Designing a nanobody against a FAM124 domain-containing protein

A histidine sits on a loop of this amniote FAM124 domain-containing protein, beside strands that mix hydrophobic and positively charged side chains. All structures and binding effects here are computed, not measured.

Target sequence: MSVLLFLQENLGEERLFRVLDSLQHWPWQCYPTQNTQGRPCPYILANQEFYSLDSQMPIWGVRQVHCGTEILRVTLYCSFDNYEDAIRLYAMILQREATLQKSNFCFFVLYSTETFALQLSLKQLPLGTSVDPKEASVLQFKVQEIGQLVPLLPHPCVPISRTRWQTQDYDGNKILLQVQLNPGLGVRNEFPPQMDGSAPPSTEKDKKDQQLQQKFEHLSYGSGSSIHTLKVL

Starting nanobody: QVQLVESGGGLVRPGGSLRLSCAASGSTISGYDMGWYRQAPGKQRELVARIYVDGDTKYADSVKGRFTISRDNAKNAVYLQMNSLKPEDTAVYYCNARDERDPDDEYWGQGTQVTVSS

Structure prediction before any mutation:
């Protein structure tokens, strides 16, 4: 899994430099172009530097664009043989066709405004290159119902809560399916839950961790104005 | 797919002018940033000029004030007006089309020779 942030250069060089400066300093590490055996690492683009917090997190990159919409693009990688199956799978989950489809790359627009777009892209890896699924990074998709979807999935769905099921795509990328409960048939609890007082964050590290979580939690995917966030474990 | 064909290269004396043309086919160029690159013998290919989708331009320092890039989306064409040519401008000139939002969506022409000599 990779994340590319496309930032418009005309909205201020300082914003771009702050993002790059954050990615170029601890705790971020440059993602290598070659492994310890001298082979090219998977997911490399010749003109793109990637950064990661650790091996179980998505790799991040930043690109400048001259004008137009800013983009947050989440890319899932497909083995050579699974690319077309993955397109059909995500089109079915998203209930939409790819906005752009090429022989080895496609994307879906998940959410858009006049100035911003959130995209899911699928990229076909070369023959013989394996996908490395990220255990700590999972995309969550809102679905209307799970029962008709389950028989069409390549892997079993495992319940993790009343409304969420975990499964995998053809390449072992983890996905969450969030089902919206029907409130019209249920008895609602009209009493607010009691809230315990909690101590405010007391350290600079806690503030930095909260800012990083906010960046990941602001990723959105929606149908009918619902917001879904990329969860980083 | 976009196909790019350059024309208008040739031999010219120092201080002369040339106008390069790049005709595109297969798809419209209106969604692409267009550019001219050059490569002299034994040197790396370098950006000469770029014209963005919104019409903004960028030039290499070595050609600022002498070269002008333009586009005509209706004719599906891009031009490079080269004035005050110098021997150092001698190179093969390539037309380029790219989408900043699709790193793999990039196309090159075959190139046209420009020679500046007495």

Numbering is sequential along each chain and follows no antibody scheme. The nanobody's CDR2 loop meets that histidine, target H66, while CDR3 reaches across the strands. Each trial is compared with the parent sequence, the best design up to that point. Substitutions are always in the binder.

1. True or false: P103→D would favor binding. False; predicted binding is about the same. The CDR3 proline rests against target R63, and aspartate turns that contact into a salt bridge, while binder E100 loses its packing against target H66. An ion pair must repay the cost of shedding water, which may explain the lack of gain. The parent sequence stays.

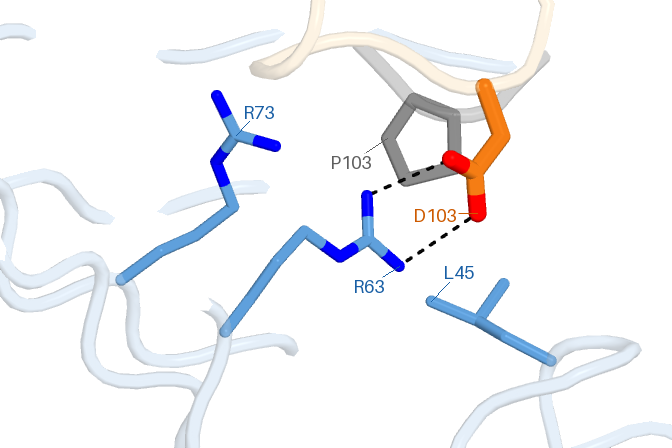
P103→D near target L45, R63 and R73, with the old side chain gray, the new one orange and target residues blue. Throughout, dashed lines are the polar contacts of just the one model drawn; the description keeps to bonds found in a majority of the models.

2. Would D56→N + R98→K be preferred over the parent sequence? No, the parent is predicted to bind better and is kept. In CDR2, asparagine still touches target H66 but loses the aspartate's hydrogen bond. In CDR3, lysine leaves a positive charge near target R63, just as arginine does. The missing bond is a plausible cause, though neither substitution is tested alone.

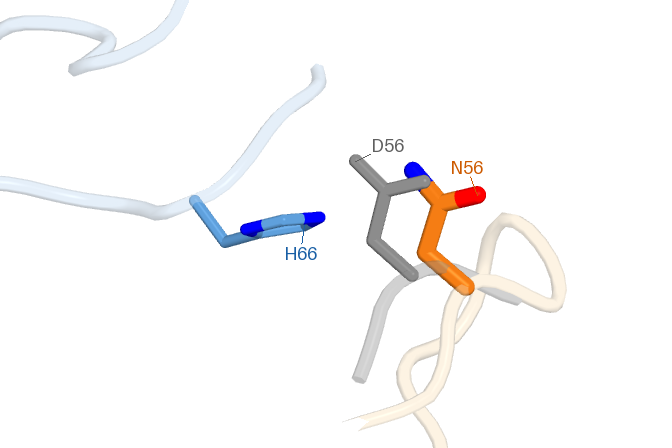
D56→N beside target H66.

3. After D33→I + P103→I + D104→Y + H105 in place of D105, how well does the nanobody bind? Better than before, by prediction. I103 keeps the contact with target R63 and adds target L4, F6 and L45. Y104 trades a salt bridge to target K123 for packing against that lysine, L45 and F105. H105 gives up the bridge to target K102 and only grazes target N104, while CDR1 position 33 has no stable contact either way. Burying hydrophobic surface probably helps, but the credit cannot be divided. This variant becomes the parent sequence.

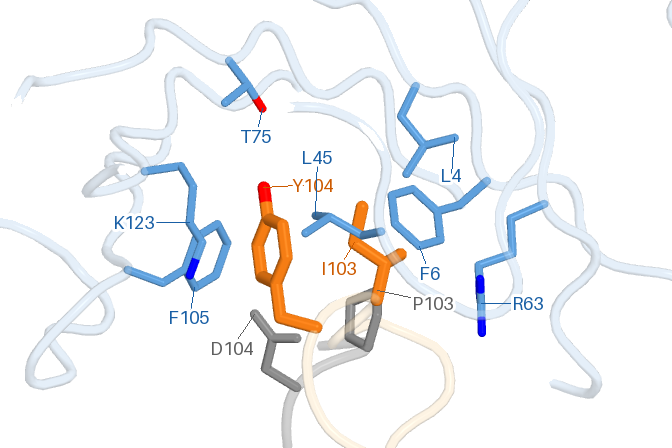
P103→I and D104→Y among target L4, F6, L45, R63, F105 and K123.

4. How does Y52→P + D54→E + I103→V + Y104→D change binding? It sharply erodes predicted binding, and no reliable complex emerges. In the parent, CDR2 residues Y52 and D54 touch target H66 and C67. Proline could distort that loop, while valine and aspartate offer the target's hydrophobic patch less surface. The variant is dropped.

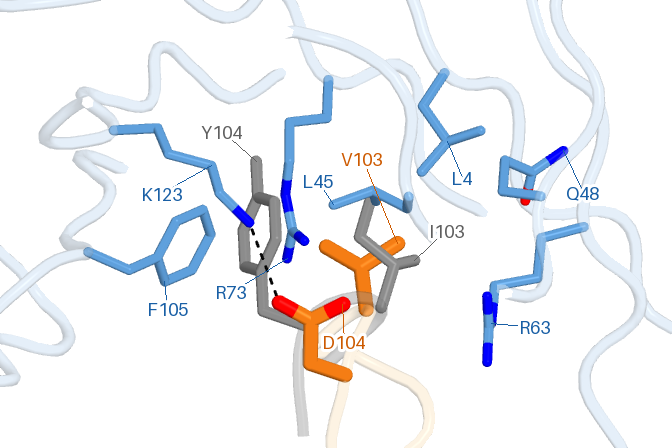
I103→V and Y104→D near target L4, L45, R63, F105 and K123.

5. True or false: K58→R + R101→L would favor binding. True, as modelled. In CDR2, R58 forms a salt bridge with target E9, where lysine has no lasting contact. In CDR3, L101 keeps the backbone hydrogen bond to target R73 and meets target F107, giving up arginine's contacts with target F6, V65 and I71 and its bonds to the C67 and T69 backbone. Binder D102 also settles against target K102 and F105. Either substitution could drive the gain, and both are carried forward.

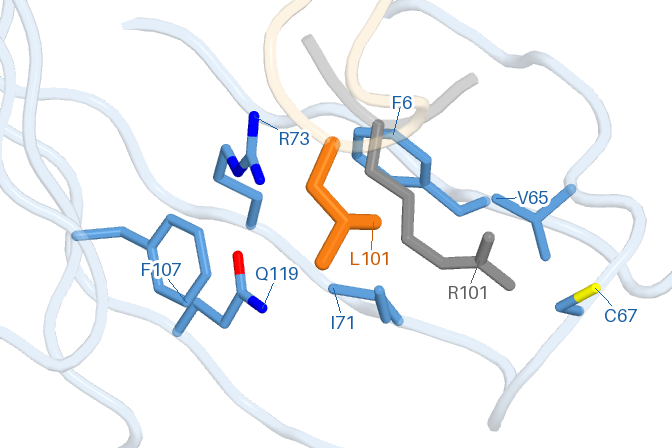
R101→L amid target F6, V65, I71, R73 and F107.

6. Would Y32→F + Y52→E + R98→E + L101→N be preferred? No, the parent is expected to bind far better and stays. The variant finds no convincing placement. E98 could in principle relieve repulsion from target R63, and Y32 in CDR1 only brushes target K102. However, the set also removes the ring against target H66 and the leucine against target F107, which may outweigh any relief.

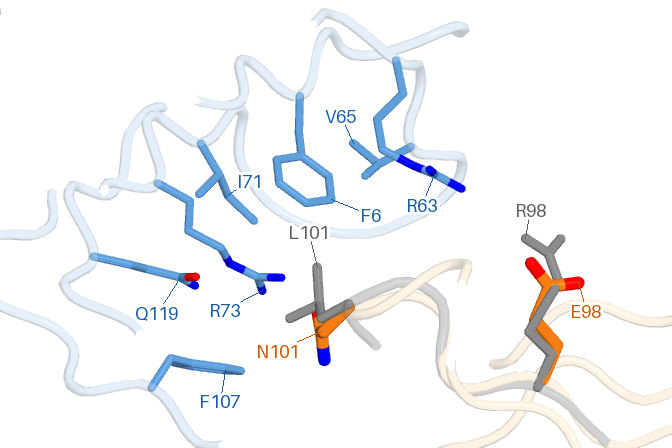
L101→N and R98→E laid onto the earlier design's pose, near target F6, R63, R73 and F107.

7. After L101→V, how well does the nanobody bind? Far less well, the prediction says. Valine keeps both the backbone bond to target R73 and the contact with target F107, so the contacts do not explain the drop. Leucine and the earlier arginine are both longer and unbranched at the beta carbon, so reach or backbone preference may matter. Leucine stays.

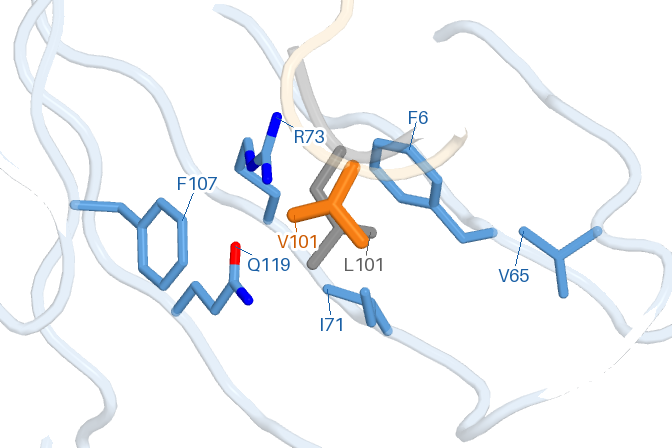
L101→V near target V65, I71, R73 and F107.

8. What does V53→P + L101→F do to binding? It greatly weakens predicted binding, leaving the docking uncertain. V53 only skims target C67, but proline might bend CDR2. Phenylalanine might be too bulky for leucine's place by target R73 and F107. Neither is adopted.

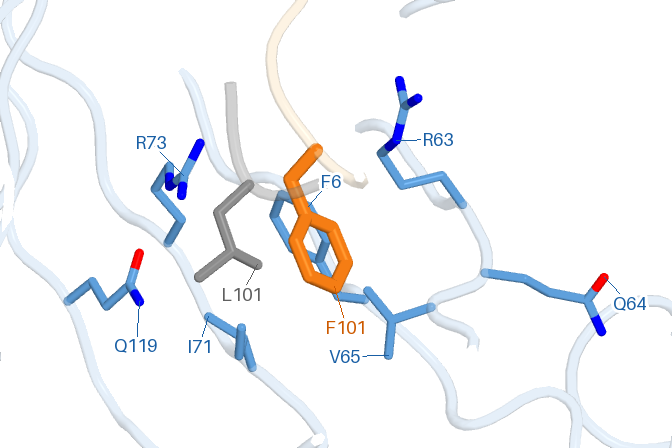
L101→F laid onto the earlier design's pose, near target F6, V65, I71 and R73.

9. True or false: D99→W + E100→M would favor binding. False; it is predicted to disfavor binding strongly, with no dependable binding geometry. In the parent's CDR3, D99 hardly reaches target L100, while E100 lies against target V65 and H66 and hydrogen-bonds to the H66 backbone. Methionine's side chain is a poor hydrogen-bond partner, and tryptophan may crowd the loop. The parent stands.

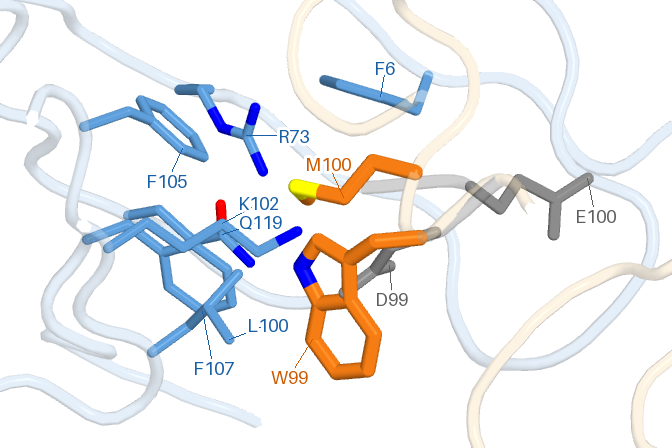
E100→M and D99→W laid onto the earlier design's pose, near target R73, L100, K102 and F107.

10. Would Y104→W + H105→Q be preferred? No, the computation favors the parent by a wide margin and cannot place the variant with confidence. Y104 fits among target L45, A46, F105 and K123, and H105 now hydrogen-bonds to target N104. Tryptophan's larger ring may not fit, though glutamine could share the blame. Both are discarded.

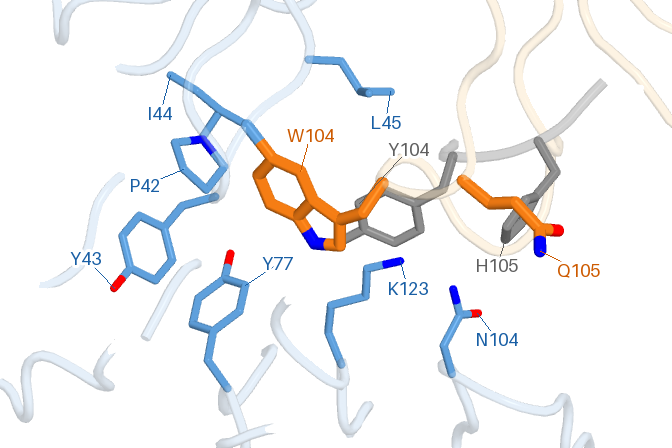
Y104→W and H105→Q near target L45, Y77, N104 and K123.

11. After D56→P + D99→N + D102→P + I103→Y, how well does the nanobody bind? Much less well, by prediction, with no trustworthy complex. The prolines remove the side chains that hydrogen-bond to target H66 and pair with target K102, and may strain both loops. Tyrosine could also overfill isoleucine's place among target L4, F6, A46 and R63. The parent is retained.

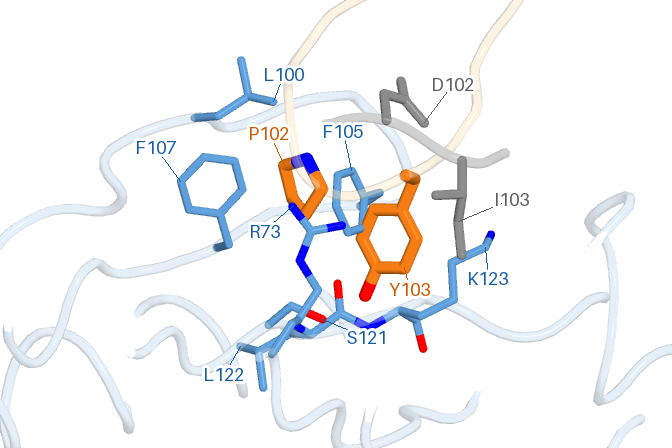
I103→Y and D102→P laid onto the earlier design's pose, near target R73, L100, F105 and K123.

12. How does Y52→H + V53→I + Y104→Q + H105→Y change binding? It cuts predicted binding steeply, and the pose is unresolved. The set replaces the tyrosine against target H66 and the one against target L45 and F105, along with each one's neighbor. Losing the ring at binder position 104 is one plausible cause among several. Nothing is kept.

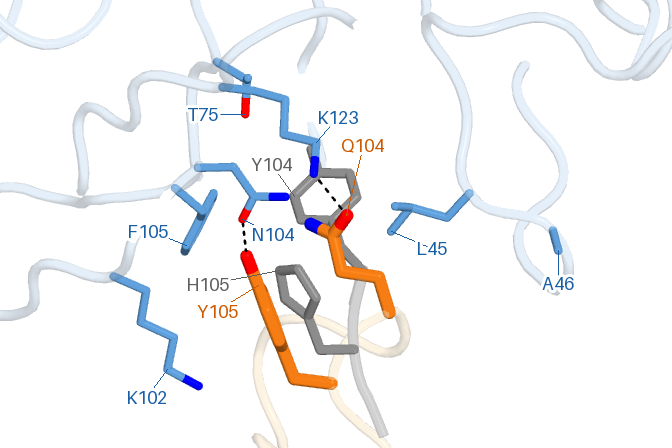
Y104→Q and H105→Y near target L45, A46, N104, F105 and K123.

13. True or false: Y32→W + D102→G would favor binding. False; modelled binding is far worse, with no credible docking. Glycine removes the salt bridge to target K102 and the side chain against target F105, and may loosen CDR3. Tryptophan's added bulk near target K102 could contribute too. The parent stays.

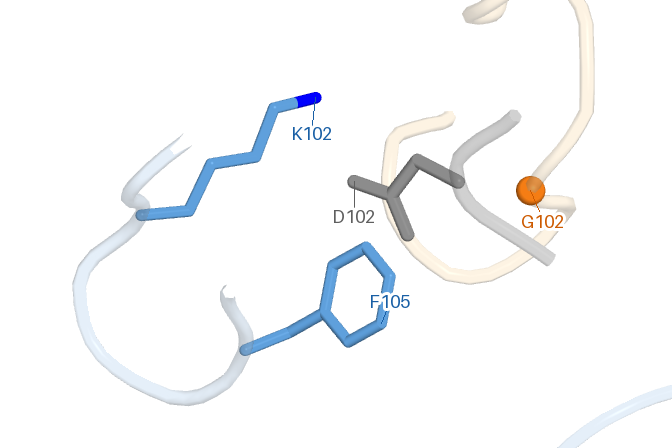
D102→G laid onto the earlier design's pose, beside target K102 and F105.

14. Would H105→D be preferred? Yes, it is predicted to bind better and becomes the parent sequence. Restoring the starting aspartate exchanges a hydrogen bond to target N104 for a salt bridge with target K102. In CDR2, R50 and Y52 gain bonds to target E9 and R58 draws against it, while D54 leaves target C67. Charge pairing seems to suit position 105, suggesting that trial 3 gains despite its histidine.

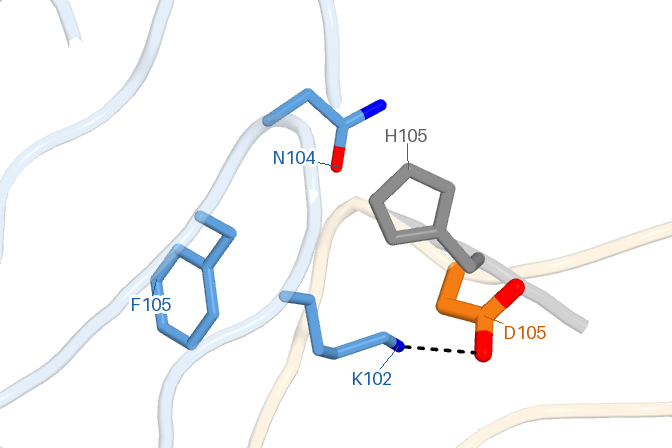
H105→D near target K102, N104 and F105.

15. After D102→Y, how well does the nanobody bind? Less well than before, as computed. Tyrosine touches target L100, K102 and F105 but cannot form the salt bridge to K102. Binder L101 loses target F107, I103 shifts from target L4 to L45, and R58 sits less snugly against target E9. The ring apparently does not make up for the charge, so aspartate stays.

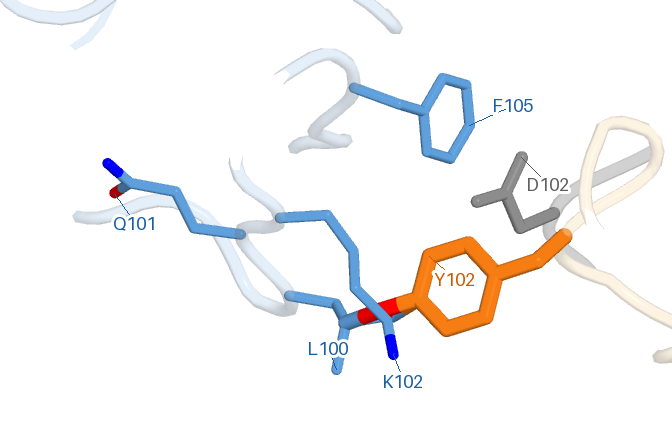
D102→Y near target L100, K102 and F105.

16. What does D54→G + D102→Y do to binding? It lowers predicted binding. Glycine removes D54's hydrogen bond to target H66. Tyrosine bonds to target N104, but the K102 salt bridge and binder L101's contact with target F107 again disappear. Since D102→Y is unfavorable alone, glycine's share is unclear. The parent is kept.

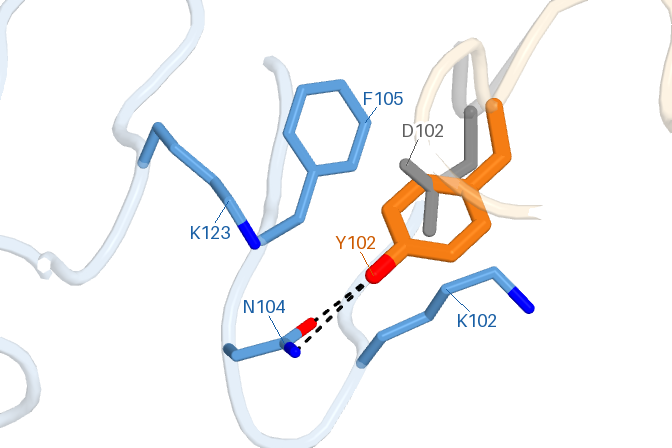
D102→Y near target K102, N104, F105 and K123.

The best design comes from trial 14 and carries D33→I + K58→R + R101→L + P103→I + D104→Y. It is predicted to bind far better than the starting nanobody, with a confidently modelled interface.

Final nanobody: QVQLVESGGGLVRPGGSLRLSCAASGSTISGYIMGWYRQAPGKQRELVARIYVDGDTRYADSVKGRFTISRDNAKNAVYLQMNSLKPEDTAVYYCNARDELDIYDEYWGQGTQVTVSS

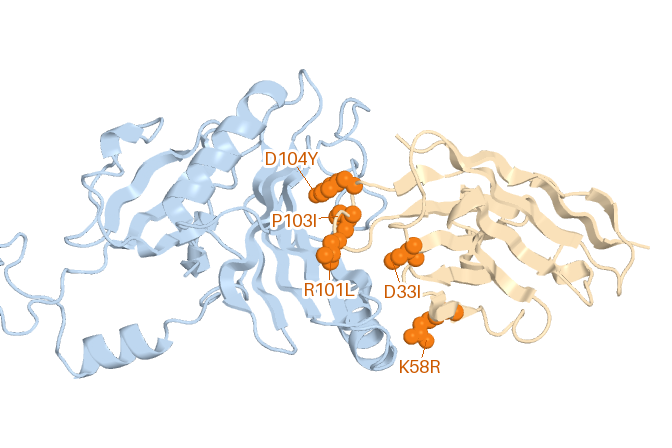
The final complex, with the target pale blue, the binder pale orange and side chains that differ from the start as orange spheres.

The predictions favor a CDR3 that combines fitted hydrophobic side chains with acids. Binder L101 meets target F107, I103 covers target L4, F6, A46 and R63, and Y104 lies among target L45, A46, F105 and K123 while hydrogen-bonding to Y77. Aspartates at binder positions 102 and 105 pair with target K102, and each is preferred in a single substitution test.

Around the target's loops, the favored design offers polar partners. Binder D54, D56 and E100 hydrogen-bond to target H66, R50 and R58 pair with target E9, and Y52 touches both. These roles rest on modelled contacts and grouped substitutions, so they are less certain.

The clearest things to avoid are valine at binder position 101 and trading away the acids at 102 and 105. An acid at 103 brings no predicted gain. Prolines in CDR2, bulkier rings at 101, 103 or 104, and loss of Y52 also fare poorly, though only in combination with other substitutions.